The target was a phage tail terminator family protein from Aerococcus.

Target sequence: MDLTLSIINELASLFPDNTFYQEQMEQGFSEPCFYVYPISATQDPLLTTRNYRKRLYCATWFPDTSLDTTMEQLETMSDRLMNEFKFLHDDKLHILSKDLKVQDGVIVMTFSIRYVIKEVPDESTKMQDLTEKGELKNG

The site lay across a set of β-strands and their adjoining loops. Target residues Tyr35, Tyr37, Ile39, Phe62, Val106 and Val108 gave it a largely hydrophobic surface, with polar residues such as Glu31, Lys101 and Gln103 nearby. The starting design, a 68-residue minibinder, met it mainly with three strands and a helix.

Starting binder sequence: NPPPMRFPKSIRVEKLTPAEADGDKKYVVIMTMVDEYGDESDDLLYVPERIAKKFETAWNALKDMLGQ

The two are predicted to dock like this:
Amino acid sequence: MDLTLSIINELASLFPDNTFYQEQMEQGFSEPCFYVYPISATQDPLLTTRNYRKRLYCATWFPDTSLDTTMEQLETMSDRLMNEFKFLHDDKLHILSKDLKVQDGVIVMTFSIRYVIKEVPDESTKMQDLTEKGELKNG
Amino acid sequence: NPPPMRFPKSIRVEKLTPAEADGDKKYVVIMTMVDEYGDESDDLLYVPERIAKKFETAWNALKDMLGQ
């Protein structure tokens, strides 16, 4: 699961006039743009074979400073992020715990995504050992 | 297996020499990333001065938002 790509795809569907960056800027810096990166990942047990994963992300938004409307852009984008960026349609996951700050002419937004994963025991190793040893099953 | 996920540890900015600069991109933002195994690597973003300052301020704002 590539959540960073899913986040970028969702933001791009909402704000198609933006450039999106997640790593080194090989094509240079273009405004308006989002810069998206993970902050942390945690996991808590839910059931014997199931775990909750939580990923915390940052999206920084740079307005188009070639326009004489930076304050209006910041207000408008802040409202749209809070009202419209709520769901990753590609993954069917909710955007949780959104926090947004405007600082020095940019938006800094943090948010989290939680999902359940199922751990699968390493049965392939056991089945491989059984096959090689003519029906021996370890486990 | 996919490559390990990396997380930013720190950001710093450095002014490029005239020989290193590319037009108005006279600064580099250096993001030190750390993966889940503790291995560090740097991501470099070549930007104008005003953008470099905004990355520094955004990083400080992020740390405040996280209580760090």
């Amino acid at each position: 699961m590539d959540l960073t790509l899913s986040i970028i795809n969702e933001l791009a569907s909402l704000f198609p006039d933006n450039t999106f960056y997640q790593e080194q800027m090989e094509q240079g810096f273009s405004e308006p743009c989002f810069y998206v990166y993970p902050i942390s990942a945690t996991q808590d047990p839910l059931l014997t074979t199931r775990n909750y994963r939580k990923r915390l992300y940052c999206a920084t938004w740079f307005p188009d400073t070639s326009l004489d409307t930076t304050m209006e852009q910041l207000e408008t984008m802040s409202d749209r992020l809070m009202n419209e960026f709520k769901f990753l349609h590609d993954d069917k996951l909710h955007i949780l715990s959104k926090d947004l700050k405007v600082q020095d002419g940019v938006i800094v937004m943090t948010f989290s995504i939680r999902y359940v994963i199922k751990e699968v025991p390493d049965e392939s190793t056991k089945m491989q050992d059984l096959t090689e040893k003519g029906e021996l099953k370890n486990g | 297996n996919p490559p390990p996920m990396r997380f930013p540890k720190s950001i710093r900015v450095e002014k490029l020499t005239p020989a290193e600069a590319d037009g108005d991109k006279k600064y580099v933002v250096i993001m030190t990333m750390v993966d889940e195994y503790g291995d560090e690597s740097d991501d470099l973003l070549y930007v104008p001065e005003r953008i470099a300052k905004k990355f520094e301020t955004a990083w400080n704002a992020l740390k405040d938002m996280l209580g760090q």

All complexes of target and binder were modelled, so the structures and outcomes are predictions, not measurements. Each step made substitutions in the incumbent, the best design up to that point, and was judged against it.

## Step 1: Leu44→Glu

Leu44, on the binder's third strand, only grazed target Gln24 and Met25. Replacing it with glutamate was predicted to be neutral, and the starting design remained the incumbent. The glutamate found no lasting partner, and other contacts were both gained and lost, which suggested that this side chain contributed little.

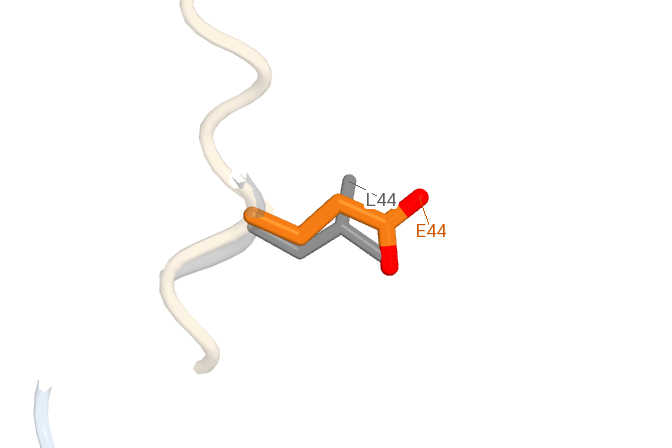
Leu44→Glu, with the old side chain in gray and the new in orange; target residues, blue in the close-ups, were too distant to be drawn here. Here and below, any dashes link polar atoms that lie close in one sampled model; the description keeps to bonds found in a majority of the models.

## Step 2: Arg50→Ala/Lys54→Ala

On the binder's helix, Arg50 formed a salt bridge with target Glu31 and a hydrogen bond with Thr65, while Lys54 lay against target Phe62 and Val106. With both cut back to alanine, the modelled interaction got much weaker. The binder could no longer be placed reliably. Losing positive charge and nonpolar packing together was a plausible cause, but this step could not apportion the damage.

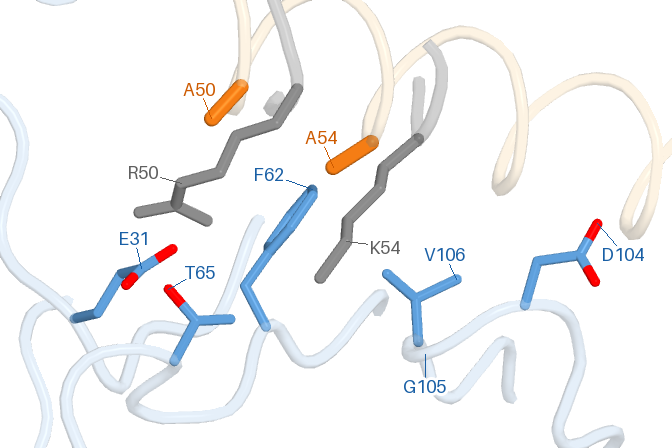
Arg50→Ala/Lys54→Ala, with target Glu31, Phe62, Thr65 and Val106.

## Step 3: Leu62→Asp

Binder Leu62 reached from the helix to target Tyr37, Ile39 and Cys58. Aspartate here was predicted to weaken binding greatly. No dependable binding mode emerged, probably because a carboxylate is costly to strip of water and bury among hydrophobic residues.

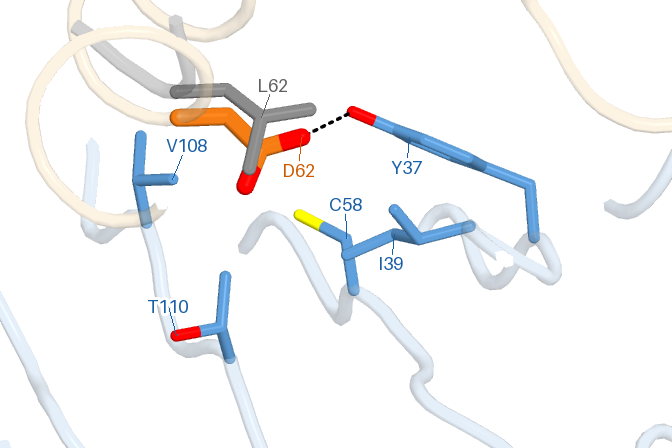
Leu62→Asp, with target Tyr37, Ile39, Cys58, Val108 and Thr110.

## Step 4: Ala58→Arg

Ala58, in the binder's helix, made only marginal contact with target Thr60, Val106 and Val108. The substitution to arginine was predicted to be strongly deleterious. It left no trustworthy complex to inspect, but a long, charged side chain probably could not fit where the helix ran close to the target.

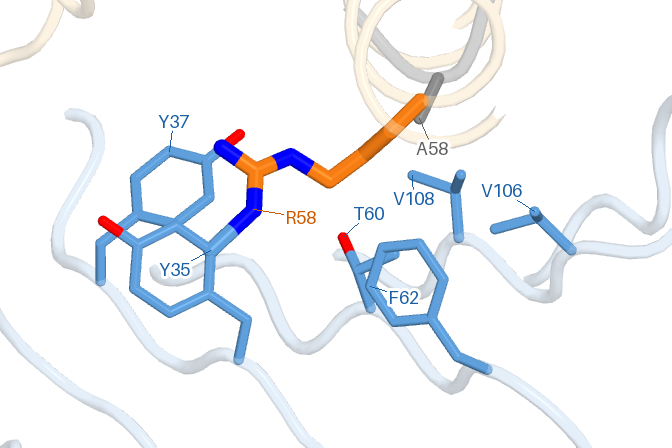
Ala58→Arg, with target Tyr35, Tyr37, Thr60, Phe62, Val106 and Val108.

## Step 5: Ala61→Thr

One helical turn further along, binder Ala61 touched target Gln103. Threonine made the modelled interaction stronger, and this design became the incumbent. The new side chain kept the contact with target Gln103 and added Lys101 and Val108. Its modest extra bulk apparently filled space that alanine had left open.

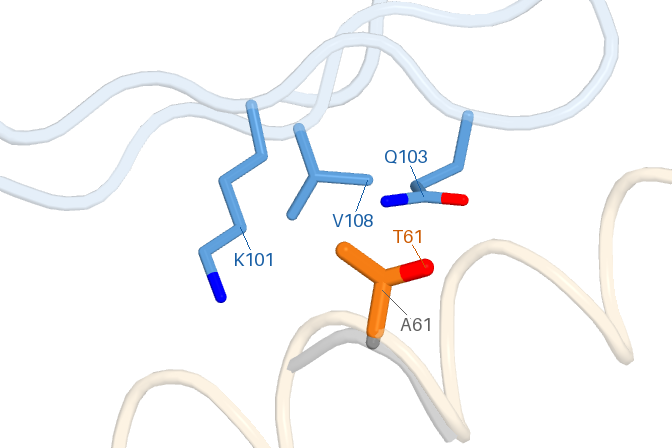
Ala61→Thr, with target Lys101, Gln103 and Val108.

## Step 6: Pro8→Leu

Pro8, on the binder's first strand, rested on target Tyr37. Leucine was predicted to strengthen binding greatly and was carried forward alongside Thr61.

Leu8 contacted target Tyr37 and Ile39, and its backbone formed a hydrogen bond with that of target Pro38. Proline lacks an amide hydrogen, so replacing it probably let the strand pair with the target. Elsewhere, binder Met5 gained target Asp2 and Tyr57, and binder Arg6 gained target Glu23, although binder Leu62 lost its packing against target Tyr37 and Ile39.

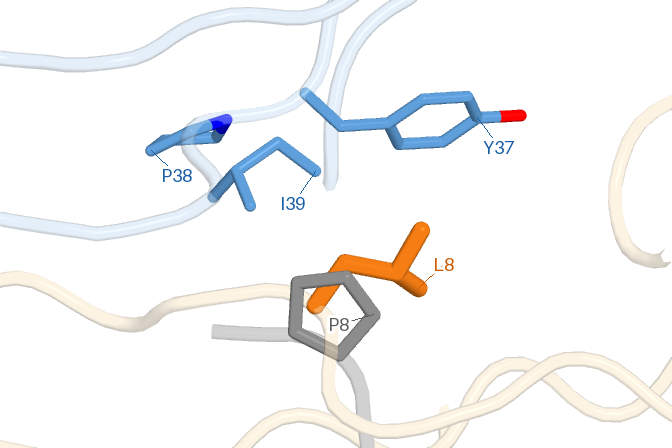
Pro8→Leu, with target Tyr37, Pro38 and Ile39.

## Step 7: Phe7→Ile/Ile51→Leu

Binder Phe7 lay along the target from Pro38 to Ala41, and binder Ile51 touched target Phe29. Together, the two substitutions were predicted to weaken binding, and they were dropped. Ile7 fell short of target Ala41, Leu51 still met target Phe29, and binder Met5 lost target Tyr57. Either reduced coverage at position 7 or a changed shape at 51 could have been responsible.

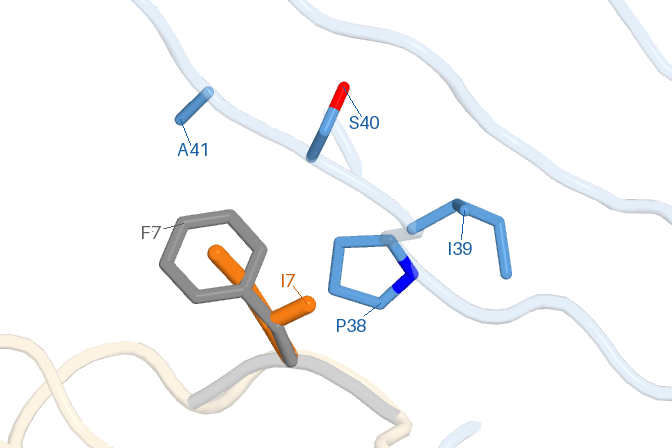
Phe7→Ile, with target Pro38, Ile39, Ser40 and Ala41.

## Step 8: Thr61→Tyr

The incumbent's Thr61 sat among target Lys101, Gln103 and Val108. With tyrosine in its place, the modelled interaction became far weaker. Tyr61 touched and hydrogen-bonded to target Gln103 but gave up the other two partners, and binder Met5, Arg6 and Leu44 also lost contacts. The ring was probably too large for the space that had accommodated threonine.

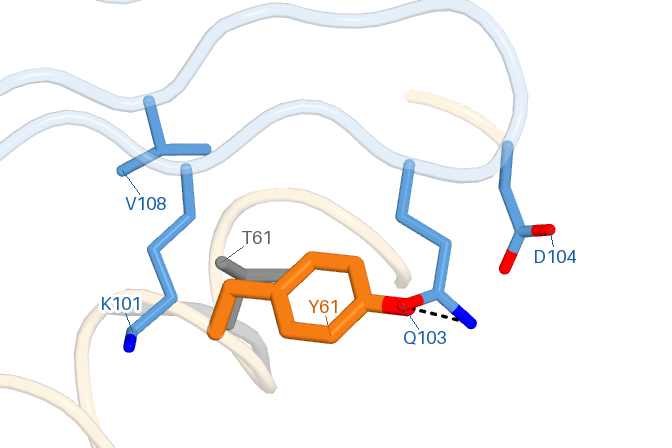
Thr61→Tyr, with target Lys101, Gln103, Asp104 and Val108.

## Step 9: Leu8→Thr/Leu66→Ile

Binder Leu8 contacted target Tyr37 and Ile39 and bonded to the Pro38 backbone, while binder Leu66 also touched target Ile39. The predicted effect of the pair was neutral, so the incumbent stood.

Thr8 kept the contact with target Tyr37 and the backbone bond, and added a hydrogen bond to the target's Pro38 backbone. Neither new residue packed closely against target Ile39. The result fitted the idea that backbone pairing mattered more at position 8 than leucine itself, though gains and losses may have cancelled.

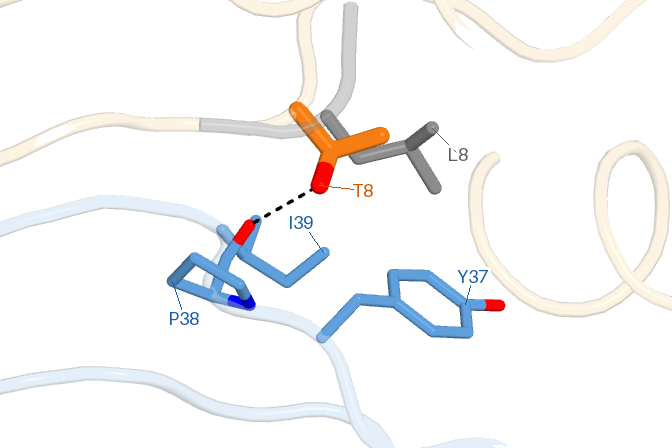
Leu8→Thr, with target Tyr37, Pro38 and Ile39.

## Step 10: Leu45→Met

In the incumbent, Leu45 on the third strand leaned against target Gln27. Methionine was predicted to be deleterious. It contacted target Met25 instead, and the backbone hydrogen bonds from binder Leu44 and Tyr46 to target Gln27 disappeared. The longer side chain may have disturbed the strand's fit against this target loop.

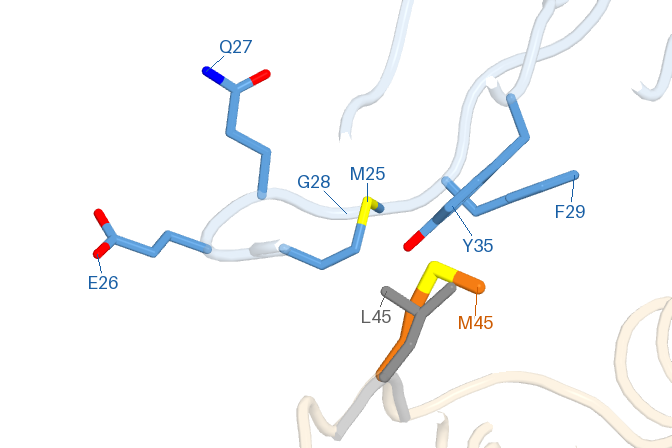
Leu45→Met, with the target loop from Met25 to Phe29 and target Tyr35.

## Step 11: Phe7→Leu

The ring of binder Phe7 spanned target Pro38, Ile39, Ser40 and Ala41. Leucine left predicted binding about the same and was not adopted. It missed only target Ala41, while binder Met5 lost target Tyr57. The same losses had occurred in step 7, so they alone did not explain that decline, which might have come from isoleucine's branching at position 7 or from Ile51→Leu.

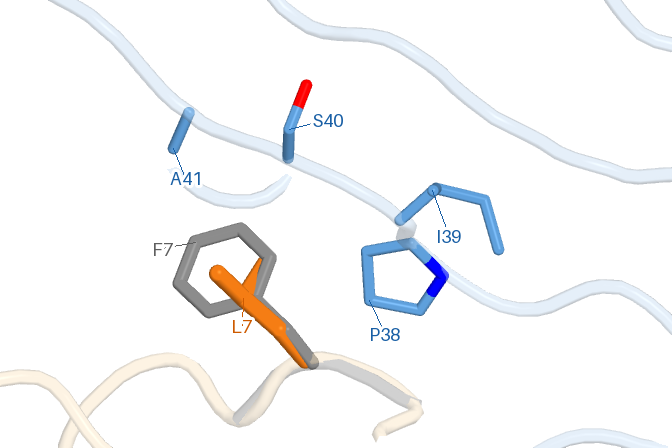
Phe7→Leu, with target Pro38, Ile39, Ser40 and Ala41.

## Step 12: Arg50→Ile

Binder Arg50 still held its salt bridge to target Glu31 and its hydrogen bond to Thr65. The modelled interaction was about as strong with isoleucine, and the incumbent was retained. Ile50 made no persistent target contact, so those polar bonds seemed to offer little net benefit, perhaps because water competed for them. This pointed to Lys54, or the combined loss, as the problem in step 2.

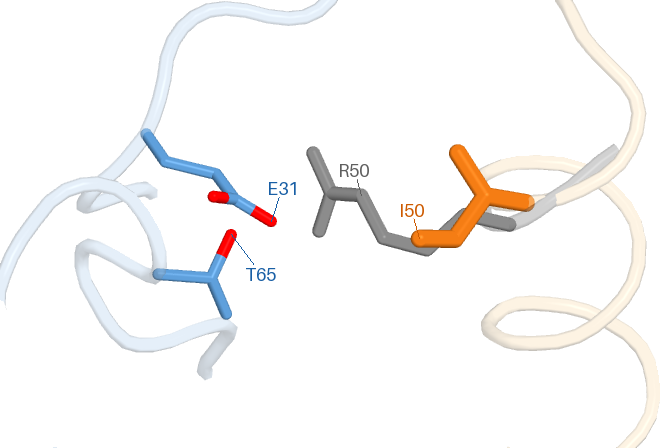
Arg50→Ile, with target Glu31 and Thr65.

## Step 13: Leu8→Trp/Leu44→Phe

Binder Leu8 lay against target Tyr37 and Ile39 and paired with Pro38, while binder Leu44 made a backbone hydrogen bond to target Gln27. Introducing both aromatic residues was predicted to weaken binding sharply. Both backbone bonds survived, as did the contact with target Tyr37, but binder positions 8 and 66 lost target Ile39. Crowding by tryptophan was the likelier cause, since position 44 had tolerated glutamate, although neither substitution was tested alone.

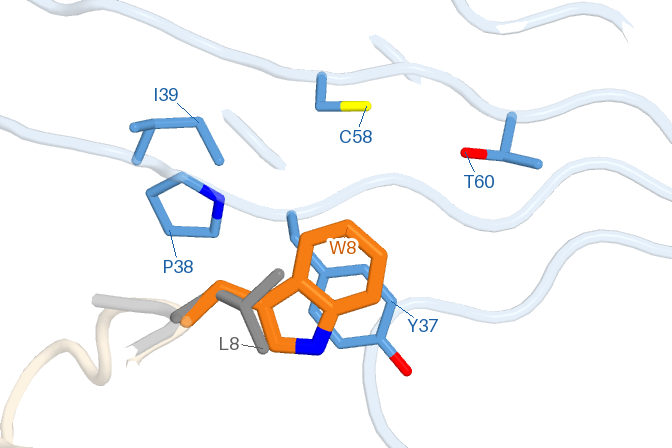
Leu8→Trp, with target Tyr37, Pro38, Ile39, Cys58 and Thr60.

## Step 14: Ala58→Glu

Binder Ala58 lightly brushed target Thr60, Val106 and Val108. Glutamate made the modelled interaction weaker, even though it packed against and hydrogen-bonded to target Tyr37 and Thr60. Binder Met5 lost target Asp2, and binder Tyr46 lost its backbone bond to target Gln27. As with arginine, burying a larger, charged group probably cost more than any new contacts repaid.

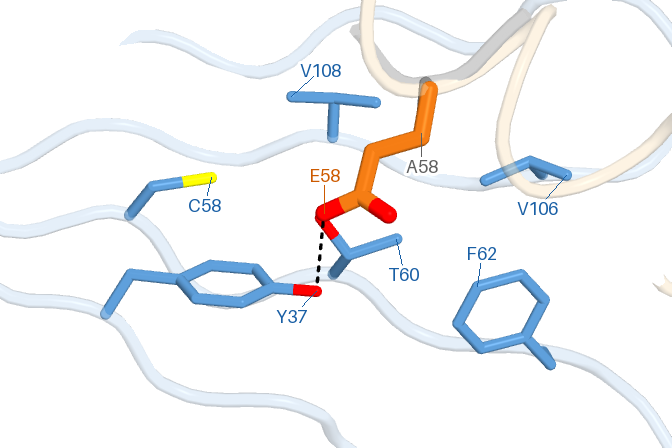
Ala58→Glu, with target Tyr37, Cys58, Thr60, Phe62, Val106 and Val108.

## Step 15: Met31→Ile/Met33→Tyr

On the binder's second strand, Met31 touched target Met25 and Tyr37, while Met33 scarcely reached target Glu23. The pair of substitutions was predicted to be beneficial and gave a new incumbent.

Ile31 sat against target Tyr35 and Tyr37, and Tyr33 against target Glu23 and Tyr37. Binder Ile11 also gained target Tyr37, while some contacts with target Gln27 and Val108 were lost. Enclosing target Tyr37 with side chains less flexible than methionine was a likely reason, but the credit belonged to the pair.

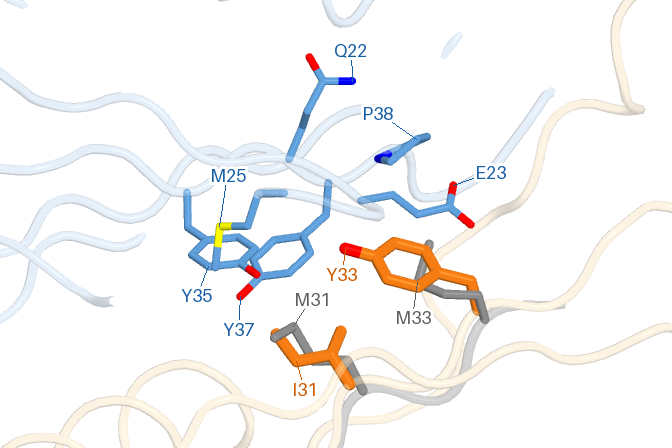
Met31→Ile/Met33→Tyr, with target Glu23, Met25, Tyr35 and Tyr37.

## Step 16: Phe7→Leu

In the new incumbent, Phe7 still covered the target from Pro38 to Ala41. Leucine was again predicted to be neutral, and phenylalanine stayed. Only the contact with target Ala41 went, suggesting that it was dispensable in this background too.

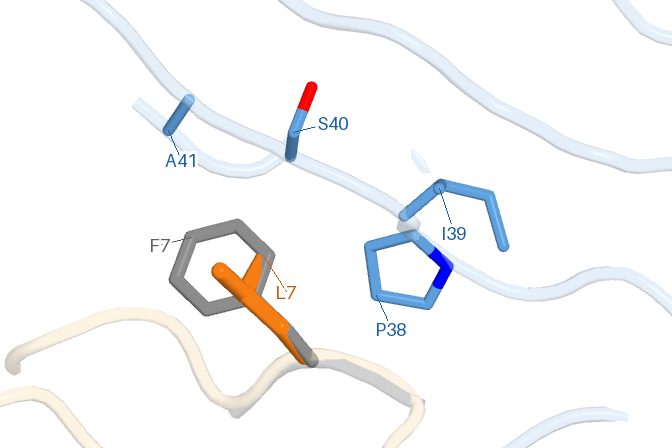
Phe7→Leu, beside target residues Pro38 to Ala41.

## The resulting design

The best design came from step 15 and carried Pro8→Leu/Met31→Ile/Met33→Tyr/Ala61→Thr. It was predicted to bind far more strongly than the starting design, and its interface was modelled with confidence.

Final binder sequence: NPPPMRFLKSIRVEKLTPAEADGDKKYVVIITYVDEYGDESDDLLYVPERIAKKFETAWNTLKDMLGQ

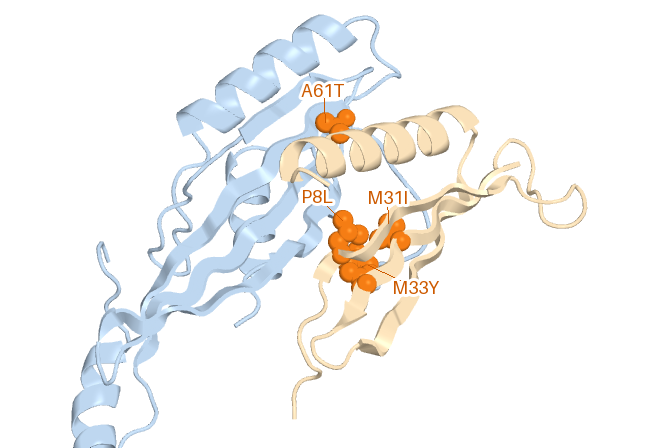
The whole final complex, with the target in pale blue, the binder in pale orange and the side chains that differed from the start as orange spheres.

## What the predictions favored

On the binder's strands, the predictions favored a residue at position 8 that could hydrogen-bond through its backbone to target Pro38. Leucine served, as did threonine in a paired substitution. Position 7 accepted phenylalanine or leucine, Ile31 and Tyr33 together suited the surface around target Tyr37, and leucine was preferred to methionine at 45.

On the binder's helix, they favored small alanine at 58, compact threonine at 61 and hydrophobic leucine at 62. Lys54, against target Glu31, Phe62 and Val106, appeared worth keeping, though it was never changed alone. Binder Phe55 met target Phe29, Tyr35 and Phe62, and binder Met65 covered target Asp99 to Lys101 and Val108, but neither was varied. Binder positions 44 and 50 each tolerated a very different side chain.

The predictions argued against charge at binder positions 58 and 62, tyrosine at 61, proline and probably tryptophan at 8, and removing Arg50 and Lys54 together. Overall, they favored backbone pairing and closely fitting, uncharged side chains over the hydrophobic middle of the site.